# Designing a minibinder against an alpha-1,2-fucosyltransferase

The target is alpha-1,2-fucosyltransferase from Helicobacter pylori, possibly just one domain of it. The site combines largely hydrophobic helix surfaces, a proline-rich loop and several charged residues.

Target sequence: MAFKVVQICGGLGNQMFQYAFAKSLQKHLNTPVLLDTTSFDWSHRKMQLELFPIDLPYASEKEIAMAKMQHLPKLVRNVLKRMGFDRVSQEIVFEYEPKLLKPSRLTYFYGYFQDPRYFDAISSLIKQTFTLPPPPRKWK

Starting binder, 80 residues: PRSAEEAVEIFVDYQVFALVLAAYLGEFDELEEELDEWVEILRERIEEEGAPPDLFRALDDFERFFRRLIRRRRRRYRRR

All structures and changes in binding here come from computation, not experiment. Each variant is built on, and compared with, the best design so far, called the reference. Substitutions are always in the binder.

## Helix 2 and the end of helix 1

Problem. Binder Leu25, in helix 1, grazes target Lys127, while Trp38, in helix 2, rests on target Leu132 and Pro133. Sort Leu25Glu with Trp38Ile into one of three bins: stronger binder, weaker binder, or no change.

Solution. Weaker binder, by prediction. The variant has no reliable pose and is dropped. Isoleucine may cover the loop less well than tryptophan's broad ring, but the glutamate could also be responsible.

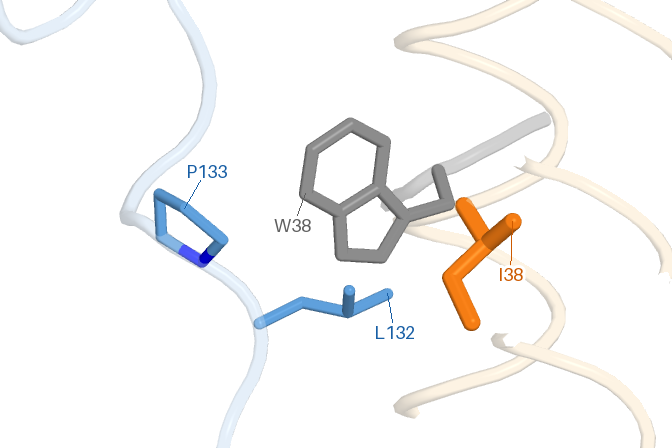
Trp38Ile overlaid on the earlier pose near target Leu132 and Pro133, with the old side chain gray, the new one orange and target residues blue. Dashes in these pictures mark polar contacts in a single prediction; the text counts only contacts that most of the models share.

Problem. Binder Glu34, in helix 2, makes no lasting target contact. Is Glu34Arg deleterious to binding?

Solution. No; it is predicted to be advantageous, and the variant becomes the reference. Arg34 just reaches target Leu132. So light a touch explains little, though reversing the charge may help on this glutamate-rich helix.

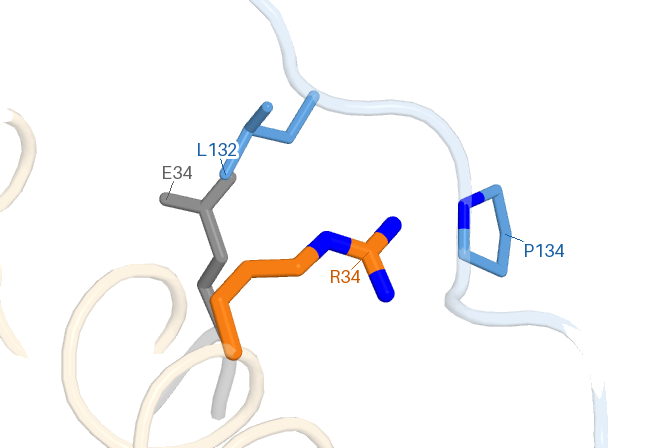
Glu34Arg beside target Leu132 and Pro134.

Problem. Binder Tyr24, in helix 1, lies against target Pro116, Arg117 and Asp120, hydrogen bonding to the aspartate. Ile41, in helix 2, meets target Pro135. What's the likely effect of Tyr24His with Ile41Val?

Solution. Likely a gain in binding, and both are kept. His24 leaves Arg117 but retains Pro116 and the hydrogen bond. Val41 touches target Trp139 as well as Pro135, and binder Asp13 gains a salt bridge to target Arg45. Smaller side chains may seat the binder better, though neither substitution can be credited alone.

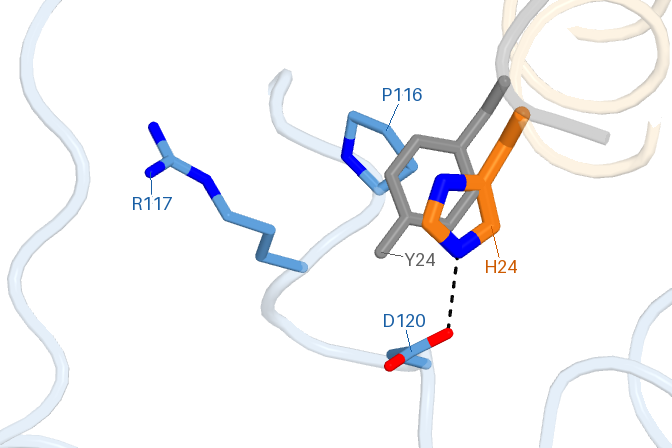
Tyr24His with target Pro116, Arg117 and Asp120.

## The first half of helix 1

Problem. Binder Tyr14 packs against target Met16, Phe52 and Leu132 and hydrogen bonds to the backbone of target Phe130. Does Tyr14Leu give a stronger binder, a weaker binder, or no change?

Solution. A weaker binder is predicted, so the reference stands. Leu14 keeps Met16 and Phe52 and adds target Leu12, but loses Leu132 and the hydrogen bond. Binder Asp13's salt bridge also disappears. Which difference matters, if any, is unclear.

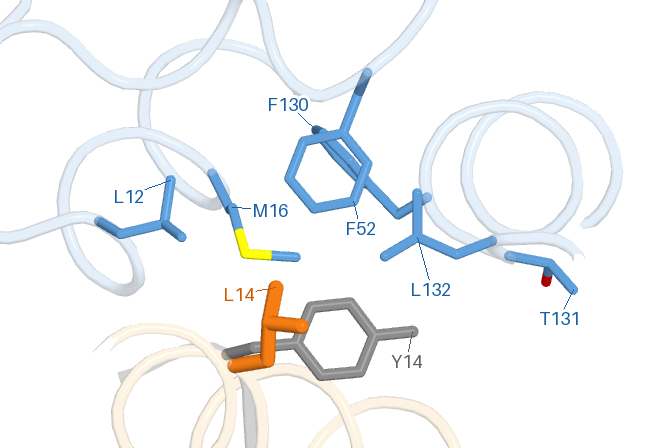
Tyr14Leu among target Leu12, Met16, Phe52, Phe130 and Leu132.

Problem. Next to that same tyrosine, binder Gln15 has no persistent target contact. Is Tyr14Leu with Gln15Met deleterious?

Solution. Yes, deleterious in the model, and both are discarded. Leu14 touches target Met16, Phe52 and Leu132 without the hydrogen bond, while Met15 brushes Leu132. Retaining that leucine contact does not appear sufficient to rescue Leu14.

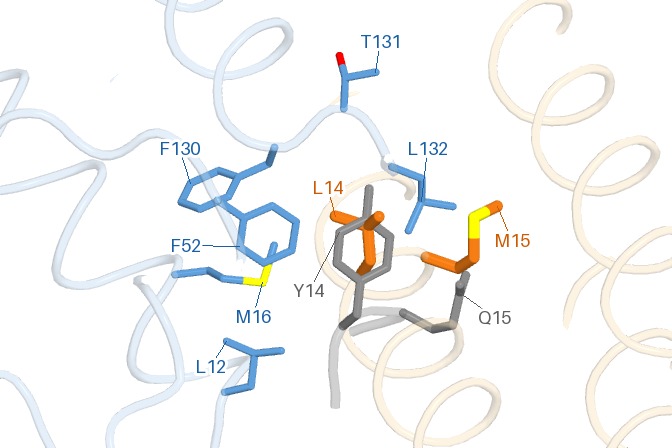
Tyr14Leu and Gln15Met near target Met16, Phe52, Phe130 and Leu132.

Problem. Binder Phe11 makes no steady contact with the target. What's the likely effect of Phe11Lys?

Solution. Likely a large loss in binding, with no dependable pose, so Phe11 stays. Target contacts cannot explain this. The ring may support the binder's own core, where a charged lysine would be costly.

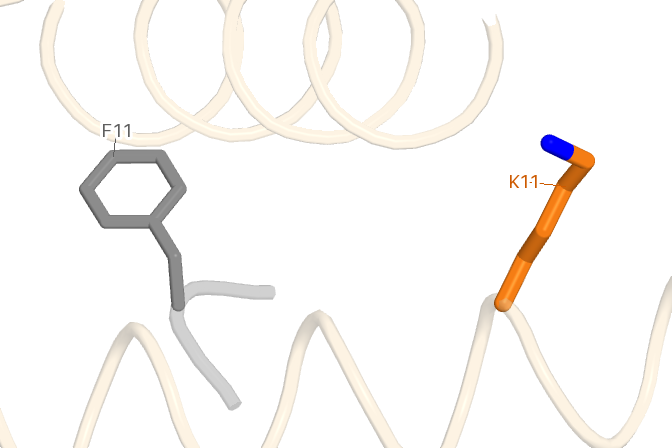
Phe11Lys overlaid on the earlier pose, with no target residue close enough to draw.

Problem. Binder Ala7 lightly touches target Trp139, and Tyr14 still holds its packing and backbone hydrogen bond. Sort Ala7Gln with Tyr14Leu: stronger, weaker, or unchanged?

Solution. Weaker, as computed, and neither is kept. Gln7 finds no stable partner, and binder Asp13 loses its salt bridge. Leu14 contacts target Leu12, Met16, Phe52 and Leu132. Since Tyr14Leu is unfavorable alone, the glutamine need not be at fault.

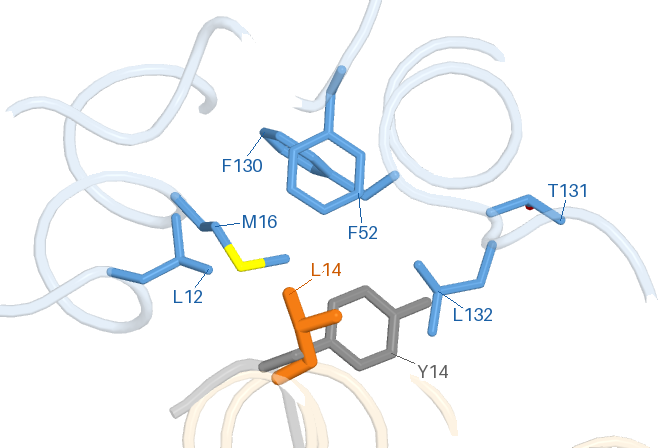
Tyr14Leu with target Leu12, Met16, Phe52 and Leu132.

## The flanks of the hydrophobic patch

Problem. Binder Val41 sits against target Pro135 and Trp139. Is Val41Leu deleterious?

Solution. No, it is predicted to be about neutral, and valine remains. Leu41 keeps Pro135 but not Trp139, suggesting that either aliphatic side chain serves and that this tryptophan contact matters little.

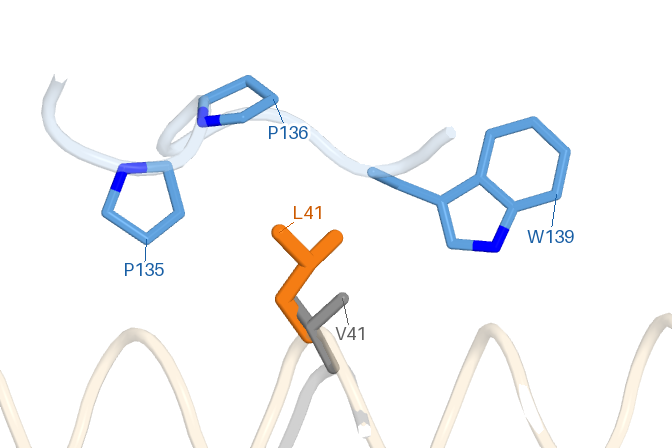
Val41Leu near target Pro135, Pro136 and Trp139.

Problem. Binder Leu25 skims target Ser123 and Lys127, and Glu27, in the loop between helices, forms a salt bridge with that lysine. What's the likely effect of Leu25Trp with Glu27Gln?

Solution. Likely a loss in binding, so the reference is unchanged. Trp25 packs against target Phe119, Ser123 and Lys127 and hydrogen bonds to Asp120, while Gln27 reduces the salt bridge to a hydrogen bond. Binder Tyr14 gains a backbone hydrogen bond to target Leu132. However, binder Phe17 loses target Ile126, Leu21 loses Lys127, and Asp13 loses its salt bridge. The bulky ring may displace the helix, or the missing charge may matter.

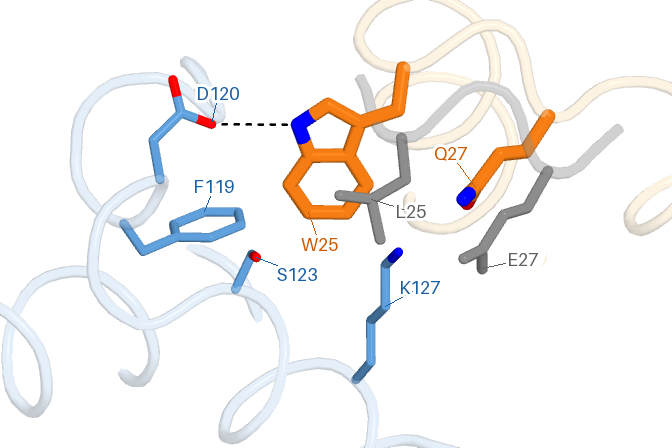
Leu25Trp and Glu27Gln with target Phe119, Asp120, Ser123 and Lys127.

Problem. Neither binder Val16, in helix 1, nor Ala51, in a loop, holds a target contact. Does Val16Arg with Ala51Leu make the binder stronger, weaker, or no different?

Solution. Stronger, by prediction, and this variant is the new reference. Arg16 is long enough to hydrogen bond to target Gln114, while Leu51 stays off the interface. The bond is a plausible cause, but an indirect contribution from the leucine cannot be excluded.

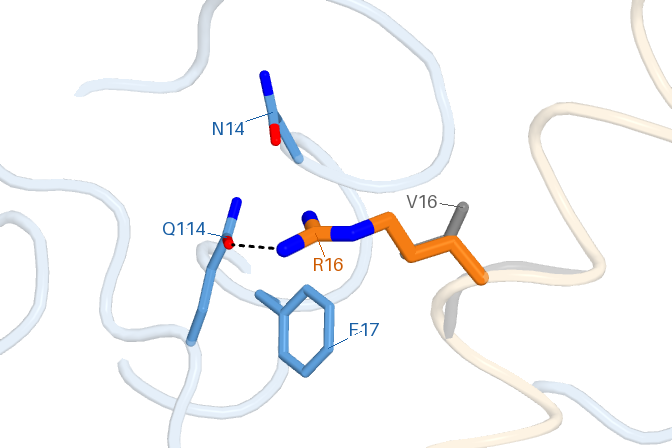
Val16Arg near target Asn14, Phe17 and Gln114.

Problem. Binder Leu25 still skims target Ser123 and Lys127, and Arg34 grazes target Leu132. Is Leu25Val with Arg34Val deleterious?

Solution. Yes, severely so in the model, and the variant is rejected. Val25 brushes only Ser123. Val34 packs against Leu132 and binder Asp13 against target Leu12, but binder Arg16 loses its hydrogen bond, Glu27 its packing on target Lys127, and Trp38 its contact with target Pro136. Valine's beta branch disfavors helices, so the pair may unsettle the binder.

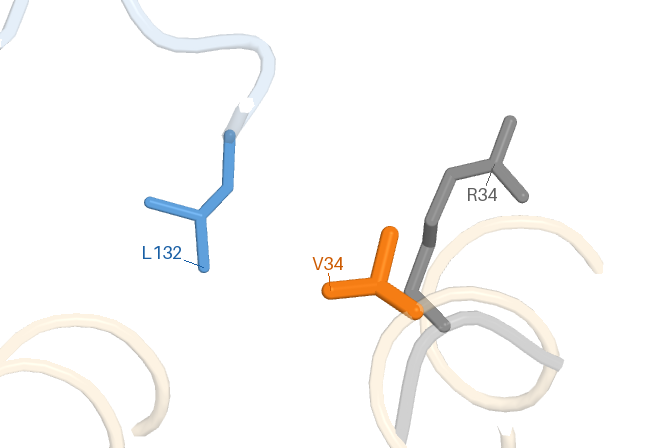
Arg34Val beside target Leu132.

## Helix 1 and the adjoining loop

Problem. With Arg16 and Leu51 in place, binder Tyr14 still meets target Met16, Phe52, Leu132 and the Phe130 backbone. What's the likely effect of Tyr14Leu now?

Solution. Likely a loss again, so tyrosine stays. Leu14 preserves the packing and, like binder Asp13, reaches target Leu12. The hydrogen bond goes, as does the packing of binder Glu27 on target Lys127 and Trp38 on target Pro136. Leucine seems a poor fit in either background.

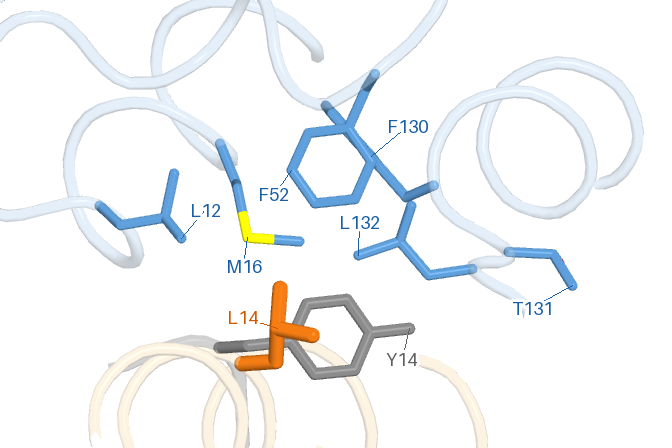
Tyr14Leu surrounded by target Leu12, Met16, Phe52, Phe130 and Leu132.

Problem. Starting from the same Tyr14 contacts, sort Tyr14Thr: stronger binder, weaker binder, or no change.

Solution. A stronger binder is predicted, and it becomes the reference. Thr14 packs against target Leu12, Met16 and Phe52, and binder Phe17 gains target Ala20. Threonine gives up the Phe130 hydrogen bond and the same Glu27 and Trp38 packing as leucine, so those losses alone cannot explain leucine's results. Perhaps the shorter side chain lets the helix settle closer.

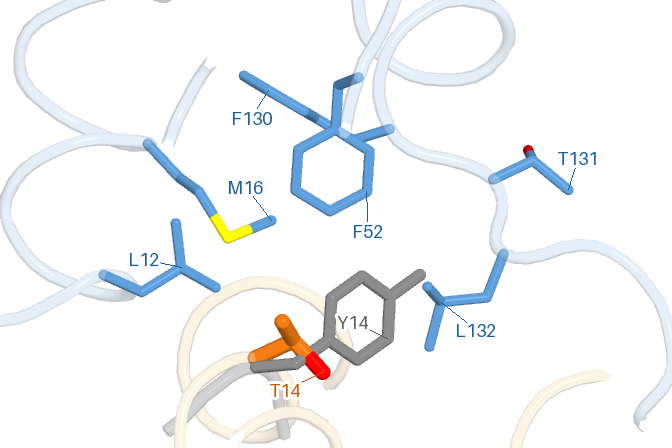
Tyr14Thr among target Leu12, Met16, Phe52, Phe130 and Leu132.

Problem. Binder Glu27 pairs with the positive charge of target Lys127. Is Glu27Trp deleterious?

Solution. Yes, it is predicted to be deleterious, and glutamate is retained. Trp27 lies against the lysine without a salt bridge, and binder Thr14 loses target Phe52. Along with the earlier variant carrying Gln27, this suggests a preference for negative charge here.

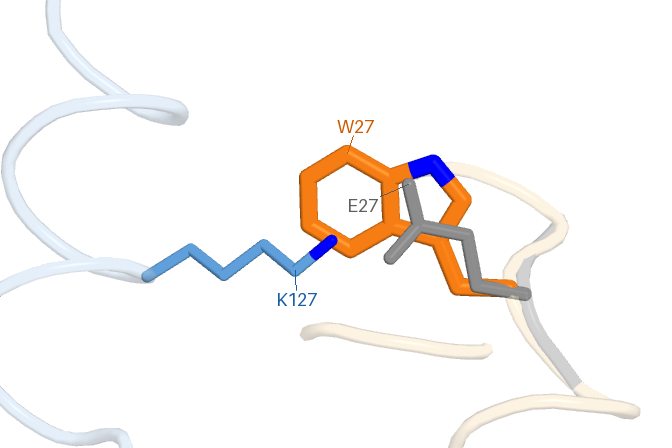
Glu27Trp beside target Lys127.

Problem. Binder Ala7 now packs against target Trp139. What's the likely effect of Ala7Glu?

Solution. Likely a gain in binding, and the substitution is carried forward. Glu7 has no lasting target contact, binder Arg45 loses target Trp139, and Thr14 loses target Phe52. The contacts do not explain the gain, though a negative charge near the helix's amino terminus may stabilize it.

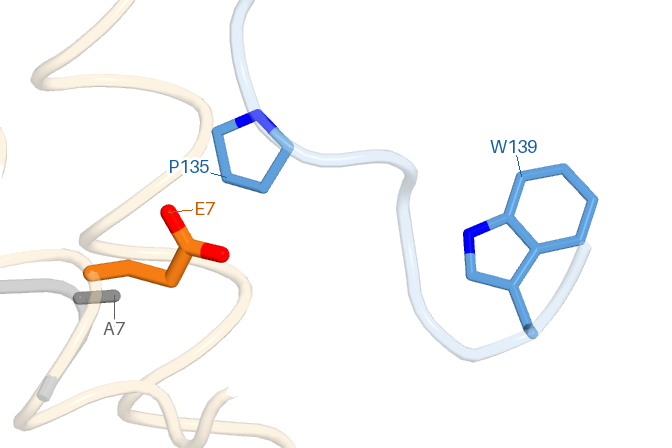
Ala7Glu near target Pro135 and Trp139.

Problem. Binder Glu7 and Gln15 both lack steady target contacts. Which bin fits Glu7Gln with Gln15Met: stronger, weaker, or no change?

Solution. Much weaker, as modelled, so the reference holds. Binder Gln7 and Arg45 touch target Trp139, Met15 grazes target Leu132, and binder Glu6 forms a salt bridge with target Lys46. Yet binder Thr14 loses target Leu12 and Met16, and Arg16 its bond to target Gln114. Peripheral contacts may come at the expense of central ones, with either substitution potentially responsible.

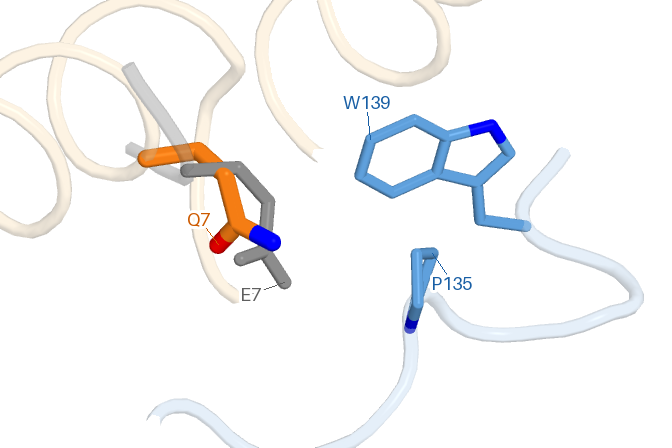
Glu7Gln near target Pro135 and Trp139.

## The whole interface

The best design carries Ala7Glu, Tyr14Thr, Val16Arg, Tyr24His, Glu34Arg, Ile41Val and Ala51Leu. It is predicted to bind far better than the starting design, with a confidently modelled interface.

Final sequence: PRSAEEEVEIFVDTQRFALVLAAHLGEFDELEERLDEWVEVLRERIEEEGLPPDLFRALDDFERFFRRLIRRRRRRYRRR

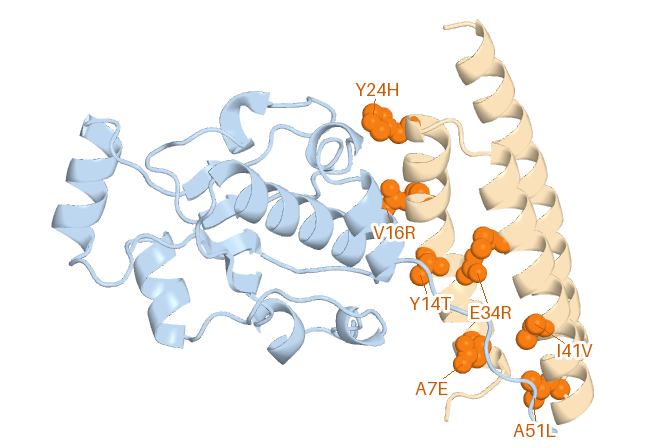
The final complex, with the target pale blue, the binder pale orange and side chains that differ from the start as orange spheres.

The predictions favor a hydrophobic face on helix 1. Binder Phe17 lies against target Met16, Phe17, Ala20, Phe119, Ile126 and Phe130, flanked by binder Ile10, Val20 and Leu21, none of which is varied here. At binder position 14, compact threonine is preferred to tyrosine, and tyrosine to leucine. On helix 2, Trp38 covers target Leu132 through Pro135, and valine or leucine suits position 41.

Around this core, the favored design uses polar partners: Arg16 for target Gln114, His24 for target Asp120, Glu27 and Glu30 for target Lys127, and Arg34 for the backbone of target Leu132. Glutamate is also favored at binder position 7, despite making no steady contact.

The predictions argue against lysine at binder position 11 and against removing the charge at 27. Variants that replace Leu25 or introduce Met15 also fare worse, although always with a second substitution. Extra contacts at the rim are no guarantee of better predicted binding, especially when central packing is lost.